A methionine in a loop of a bacterial carbonic anhydrase, flanked by a histidine and a glycine, was the landmark of the site we will follow. The binder was a nanobody, numbered here sequentially along its chain, as is the target. All structures and binding effects were computed, and would need experiments to confirm them.

The target: MMLSCTNSVRALRGALLSSLLLAANAYAADDAHWGYDQTVSPEHWGELPGDAICAQGVAQSPIALVTAGAAHPQLEVPRFHYATSRVRMLNTGHTVQFTYDNGSTVRVGGNEYKLAQFHFHTPSEHTKDGVEYPLELHLVHTDANGTPALVVGVLIEEGAVNAALFTAFRHLPRHMGEESSPAGALINASALLPHDKAFFQYAGSLTTPPCTQGLQWYVLKQPIQMSDAQIAAFERLPHLNPNNRPLQPLNGRTVSVHSGR

The starting nanobody: QVQLQESGGGLVQAGGSLRLSCAASGIISSSNVMAWYRQTPGKQRERIAIIYIDGGTEYVDSVKGRFTISRDDAKNTMYLQMNSLIPEDTAVYYCNLKQITWLGLEEFWGRGTQVTVSS

In silico complex, binder last:
């Protein structure tokens, strides 16, 4: 069902051309839907009620990551403390999202962030030194208030079978709103991180509406691998390819590189 | 906040038909899934039919071929056409709507409508 719309929405105090009087009500109700193609593509996200920052924000994600110009300051290094979770997948209509069991964290300096979920984009959202990857994984972490605050990005290249995702990628949910929790399937997100923990760090945003800024981004420099078959399994999900937001302007932000050690 | 209101329940003879409606109101995301559940006294509520935004449907075996779920997005209303009713279909029927958020699904329930199938 398109919730676009809906309900009280139409109707209103004049024709669509007279929309100056009716537009707020009709407009909000009919088009409260976003996606990656046609009239709901990323260029239109800022037209949705409450999502103006998608068009107007100056600290948006993703960005082109460039090693050659990156700053090399001393940074607090993220320390990962991920426990094993059940595989609980949801097709959101925009990605397949893995809801993570409570108790897993990343610590940066004196601050602890809880891993809430991870999800995928194809093709990648960030580029690295001009390269667009087949997939990108986002590990989304919340602050003490439950607000998204820190995202770890992992680039994915074609290569070896990814054992950690083997069972999950054979049971990907295909319908928007469909859940999939294969019996006995487990995953530890530590297995989704490359061994080399070098990273880019910058201040950015959610890459989907509401495009909220204030997020700390840590994009790991070394990609992990998935087989051609695993990549294809995600790519052929209906309406989820492509699901990458276009690159956003850096607008003078600092991008830092760190060895991760 | 979404509110759901079921209607169309009542008493019907075995072999008969009923059509349940669920009207949804409030701020409803276009990213939602609707379902019908039913519950008999002493048992857990079970999902009997689900309809995805793309029109795909799934049913439990006990109602396949007899019940049809549908939705009218212009009216924010979901329906359950129940044919060839049997006494075992007697239950309170609940409308369910799940909205997709960045953390998962946000779930809403109606108050339920009684369906009684007499032999």
């Amino acid at each position: 069902m398109m919730l676009s719309c809906t309900n009280s929405v139409r109707a209103l105090r004049g024709a669509l051309l007279s929309s100056l009087l009716l537009a707020a009500n009709a407009y909000a109700a009919d088009d409260a839907h976003w996606g990656y193609d046609q009239t709901v593509s990323p260029e239109h996200w800022g037209e949705l009620p409450g999502d103006a920052i998608c068009a107007q924000g100056v600290a948006q994600s993703p960005i082109a990551l460039v090693t050659a110009g990156a700053a090399h300051p001393q940074l607090e290094v993220p320390r990962f403390h991920y426990a094993t979770s059940r595989v609980r997948m949801l097709n959101t209509g925009h990605t397949v999202q893995f809801t993570y069991d409570n108790g897993s964290t990343v610590r940066v300096g004196g601050n602890e962030y809880k891993l809430a979920q991870f999800h995928f984009h194809t093709p990648s959202e960030h580029t690295k030194d001009g390269v667009e990857y087949p997939l990108e994984l986002h590990l989304v972490h919340t602050d003490a208030n439950g607000t998204p605050a820190l995202v770890v990005g992992v680039l994915i290249e074609e290569g070896a079978v990814n054992a950690a995702l083997f069972t999950a990628f054979r049971h990907l949910p295909r319908h928007m709103g469909e859940e999939s929790s294969p019996a006995g399937a487990l995953i530890n997100a530590s297995a989704l991180l490359p061994h080399d923990k070098a990273f880019f760090q910058y201040a950015g945003s959610l890459t989907t509406p509401p495009c909220t800024q204030g997020l700390q981004w840590y994009v790991l420099k070394q990609p992990i691998q998935m087989s051609d078959a695993q990549i294809a399994a995600f790519e052929r999900l209906p309406h989820l390819n492509p699901n990458n937001r276009p690159l956003q302007p850096l607008n003078g932000r600092t991008v830092s590189v760190h060895s991760g050690r | 906040q979404v509110q759901l209101q079921e209607s169309g329940g009542g008493l019907v003879q075995a072999g008969g038909s009923l059509r349940l409606s669920c009207a949804a109101s409030g701020i409803i995301s276009s990213s939602n899934v609707m379902a019908w559940y039913r519950q008999t006294p002493g048992k857990q509520r079970e999902r009997i039919a689900i309809i995805y935004i793309d029109g795909g449907t799934e049913y439990v075996d006990s109602v396949k071929g007899r019940f049809t779920i549908s939705r009218d997005d212009a009216k924010n209303t979901m329906y359950l056409q129940m044919n060839s009713l049997i006494p075992e279909d007697t239950a309170v029927y609940y409308c369910n709507l799940k909205q997709i958020t960045w953390l998962g699904l946000e779930e809403f329930w109606g108050r339920g409508t009684q369906v009684t199938v007499s032999s």

That methionine was the target's M176. At the start, the nanobody's CDR2 lay along target residues H175 to E178, while CDR3 reached across neighbouring strands, from L90 to V140.

## Design 1: N32Y

We began in CDR1 with N32Y, at a residue with no steady target contact. The mutation was predicted to be beneficial and became the running best. The tyrosine made no lasting contact either, but the pose shifted and the binder's D54 settled against the target's H175, so the benefit may have been indirect.

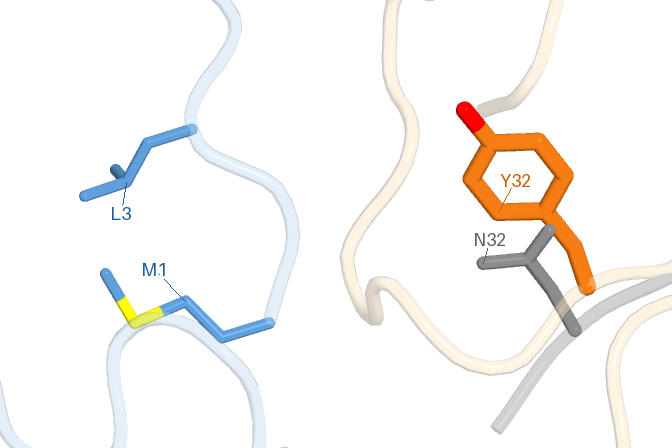
N32Y near target M1 and L3, with the old side chain gray, the new one orange and target residues blue. Here and below, any dashes link polar atoms that lie close in one sampled model; the text follows the consensus of the predictions, so the two can differ.

## Design 2: W102S and L105F

Two CDR3 residues changed together. W102 had hydrogen-bonded through its backbone to the target's Q97 and Q117 and rested against A116, T142 and P148; L105 had leaned on target L90 and E179. The pair was predicted to be deleterious and was dropped. In a different pose, F105 kept the leucine's partners, while S102 only grazed Q97. Losing the broad indole ring was the likelier cause, though neither mutation was tested alone.

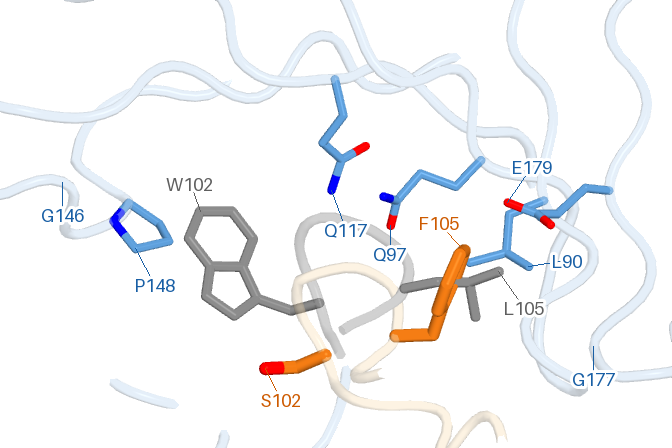
W102S and L105F, with target residues including L90, Q97, Q117, P148 and E179.

## Design 3: Y52V

In CDR2, Y52 had lain across the target's H175, G177 and E178. The prediction for Y52V was deleterious. The nanobody took another pose, with valine touching only M176; a short side chain probably could not span the stretch that the ring had covered.

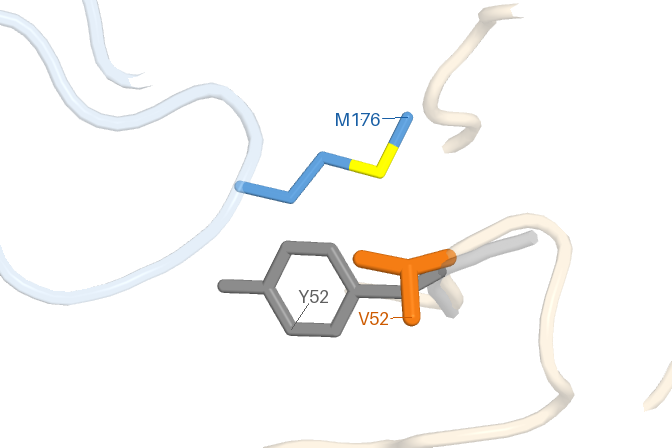
Y52V beside target M176, with the old binder laid onto the new pose.

## Design 4: W102T and L105I

Here threonine replaced the tryptophan that reached from target Q97 to P148, and isoleucine replaced the leucine against L90 and E179. Together they were predicted to be strongly deleterious. No reliable pose emerged, leaving no contacts to interpret, but the result again fitted a need for bulk at binder position 102.

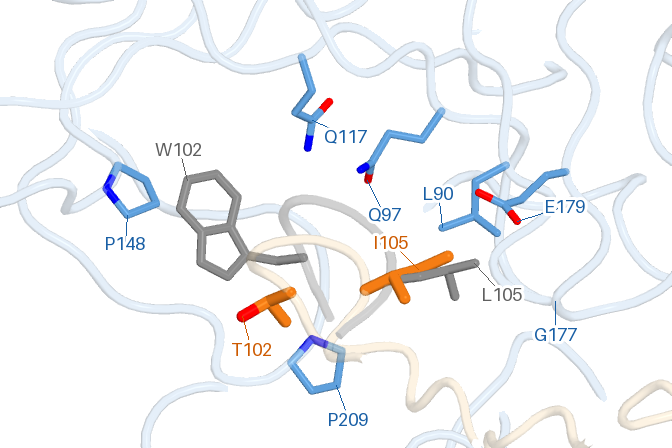
W102T and L105I laid onto the earlier pose, with target residues including L90, Q97, Q117 and E179.

## Design 5: I53M

The CDR2 residue I53 had nestled against the target's M176. I53M came out as neutral in the prediction, so isoleucine stayed. The pose shifted, but methionine kept the same partner, suggesting that a flexible aliphatic chain could do the same job.

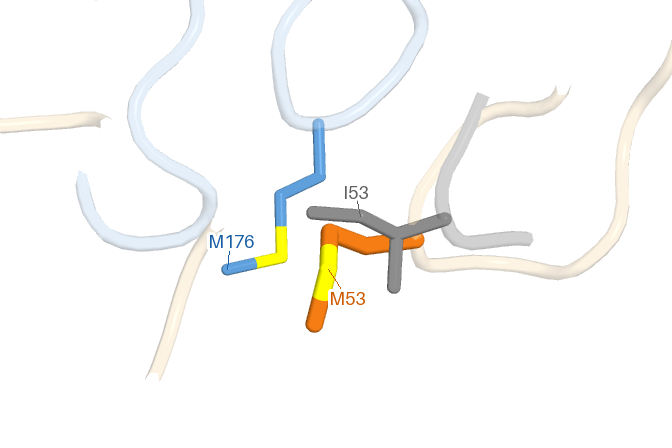
I53M next to target M176.

## Design 6: T101I

T101, in CDR3, had only brushed the target's Q97. A beneficial effect was predicted for T101I, which joined N32Y in the running best. Isoleucine itself found no steady partner. As the pose shifted, the binder's L103 traded a backbone hydrogen bond to target T99 for packing against T99 and Q117, so the mutation may have helped by reseating the loop.

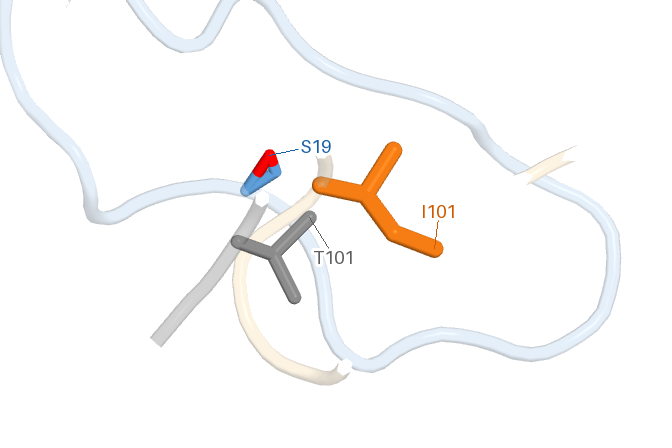
T101I with target S19.

## Design 7: Y52R and L105R

Arginines replaced Y52, then against target H175 and E178, and L105, against L90 and E179. This was predicted to be strongly deleterious. In a different pose, R105 formed a salt bridge with E179 and a hydrogen bond to the G177 backbone, while R52 went over to target H239. Pairing charges evidently did not make up for the disruption, perhaps because the tyrosine had left its loop.

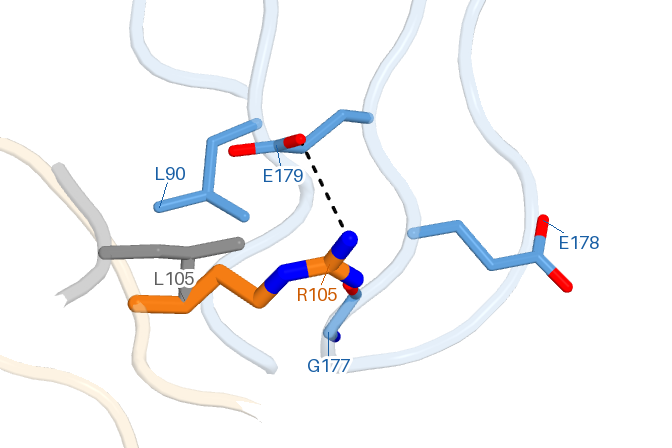
L105R among target L90, G177, E178 and E179.

## Design 8: S31D and M34N

Back in CDR1, S31 had made glancing contact with target M176, and M34 had no steady partner. S31D and M34N were predicted to be beneficial as a pair, and both were carried forward. Neither new residue held a target contact. In the shifted pose, the binder's Y52 regained G177 and W102 packed against Q117, though W102 left A116 and T142 and the binder's K98 lost its salt bridge to E179. These exchanges did not clearly explain the gain.

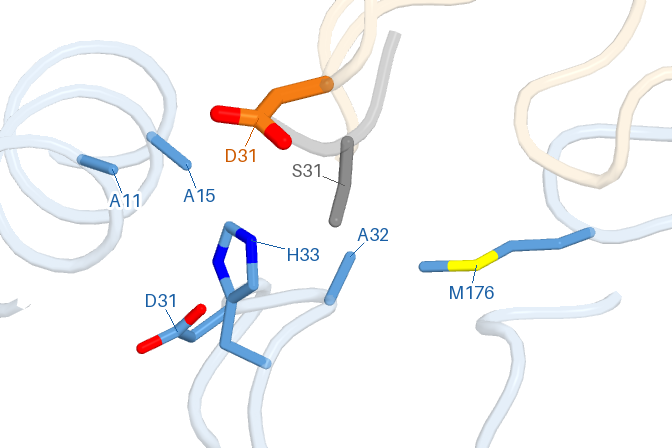
S31D with target residues including D31, A32, H33 and M176.

## Design 9: Y32R and L105Q

These mutations replaced Y32, which had no steady contact, and L105, the neighbour of target L90 and E179. The predicted effect was strongly deleterious. The pose changed, with R32 skimming M176 and Q105 hydrogen-bonding to E179 and the G177 backbone. New polar bonds again accompanied a loss, although undoing the earlier tyrosine could also have been responsible.

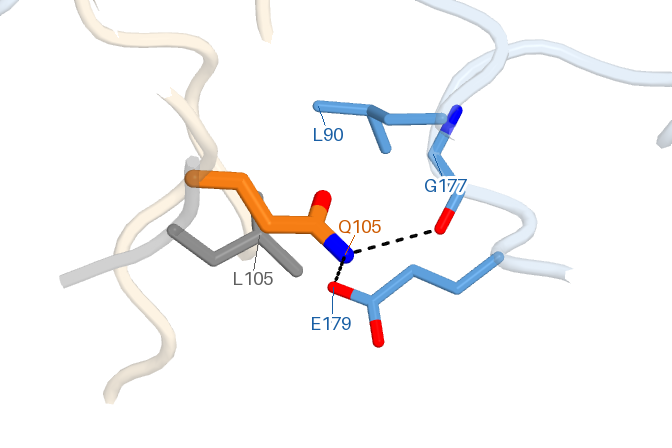
L105Q with target L90, G177 and E179.

## Design 10: I101N

I101 had no lasting contact with the target. I101N was predicted to be strongly deleterious. The nanobody moved to a different pose, with asparagine just reaching target Q97. Isoleucine had outperformed threonine and now asparagine, hinting that a hydrophobic, beta-branched residue helped shape CDR3.

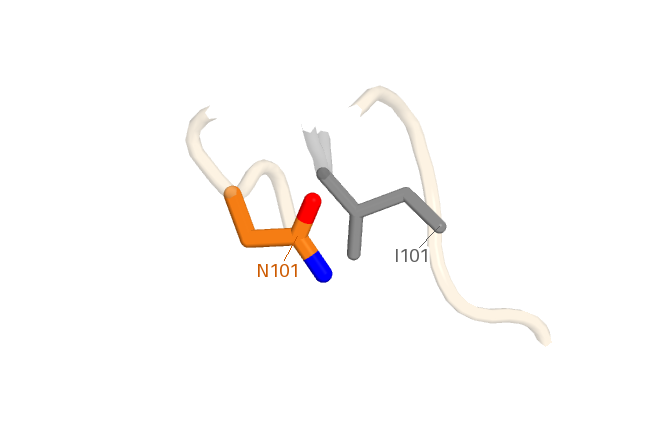
I101N, with the old binder laid onto the new pose and no target residue close enough to draw.

## Design 11: I27T and Y52N

I27, in CDR1, had no steady partner, whereas Y52 covered target H175, G177 and E178. Changing both gave a strongly deleterious prediction. In the new pose, T27 still had no partner and N52 only grazed M176 and H239. Loss of the ring was the natural suspect, though I27T may have contributed.

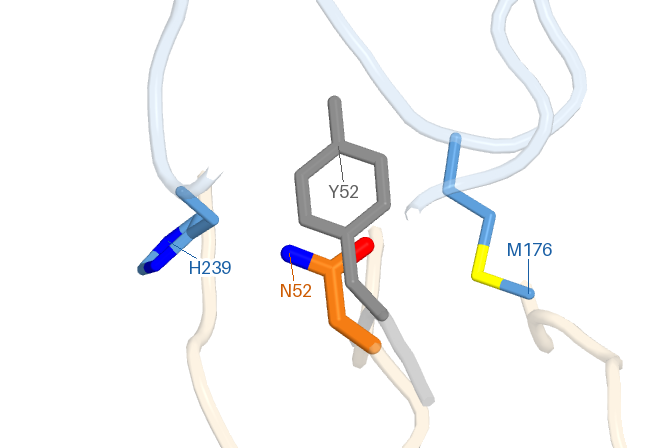
Y52N near target M176 and H239, with the old binder laid onto the new pose.

## Design 12: I53F

By now, I53 both packed against target M176 and shared a backbone-to-backbone hydrogen bond with it. I53F was predicted to be strongly deleterious. Phenylalanine kept the packing but lost the bond, and the binder's W102 slid from Q117 toward A116 and T142. A rigid ring may have been too bulky where methionine had been tolerated.

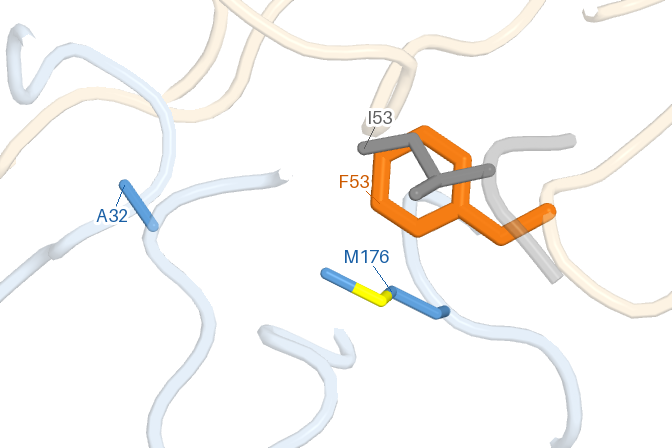
I53F with target A32 and M176.

## Design 13: D54S

D54, in CDR2, had lain against the target's H175 and hydrogen-bonded to it. For D54S, the computed effect was strongly deleterious. Serine merely brushed target A32, and the shift cost the binder its Y52 contact with G177, its I53 backbone bond and its W102 packing on Q117. The carboxylate had probably held CDR2 in register through the histidine.

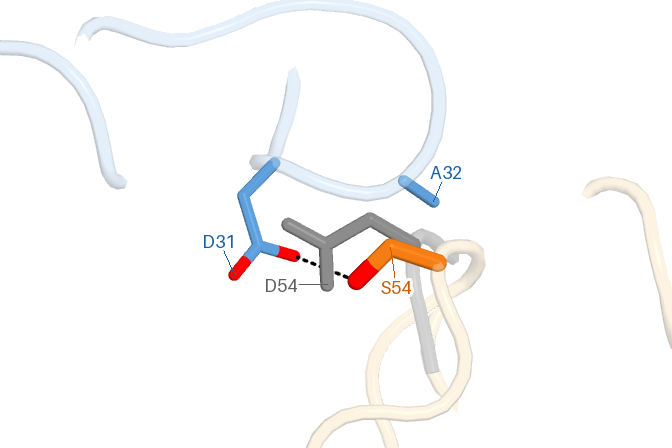
D54S near target D31 and A32, with the old binder laid onto the new pose.

## Design 14: I100R

I100, in CDR3, had sat among the target's T92, M176 and G177. I100R was predicted to be strongly deleterious, and no trustworthy pose was found. A long, charged side chain plausibly could not fit this compact, largely nonpolar spot.

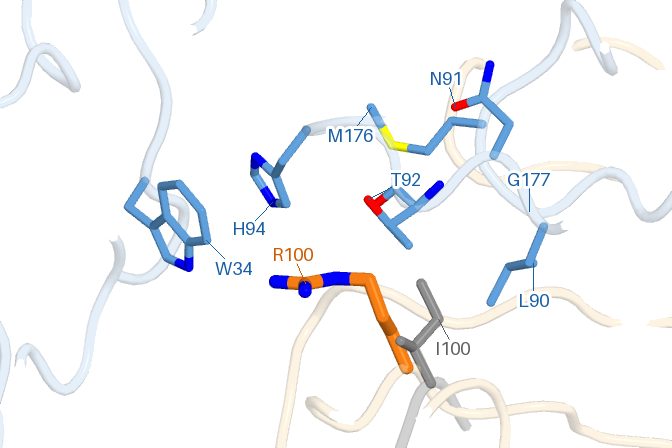
I100R with target residues including T92, H94, M176 and G177.

## What the predictions favored

The overall best was design 8, carrying S31D, N32Y, M34N and T101I. It was predicted to bind far better than the start, with a confidently modelled interface, although none of its four mutated residues held a steady target contact.

Its sequence: QVQLQESGGGLVQAGGSLRLSCAASGIISSDYVNAWYRQTPGKQRERIAIIYIDGGTEYVDSVKGRFTISRDDAKNTMYLQMNSLIPEDTAVYYCNLKQIIWLGLEEFWGRGTQVTVSS

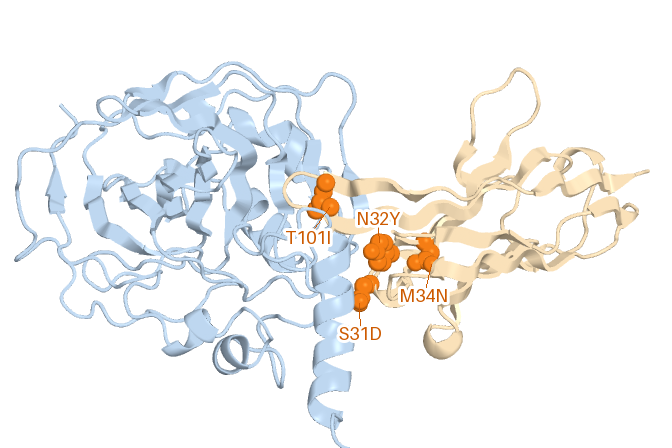
The final complex, with the target pale blue, the binder pale orange and side chains that differ from the start as orange spheres.

Along the target's H175 to E178, the predictions favored a binder with tyrosine at 52, an aliphatic residue at 53 against M176, aspartate at 54 for H175, and a compact hydrophobe at 100. Across the strands, the favored design placed tryptophan at 102 against Q117, V140 and P148, and leucines at 103 and 105 against T99 and L90 respectively; the evidence for 102 and 105 came only from paired mutations, and 103 was never varied. Just off the interface, isoleucine was preferred at 101, as was tyrosine over asparagine at 32.

The predictions argued against shrinking 52, 54 or 102, and against phenylalanine at 53, arginine at 100 or asparagine at 101. New polar bonds to the target's E179 did not rescue designs that had given up a tyrosine elsewhere.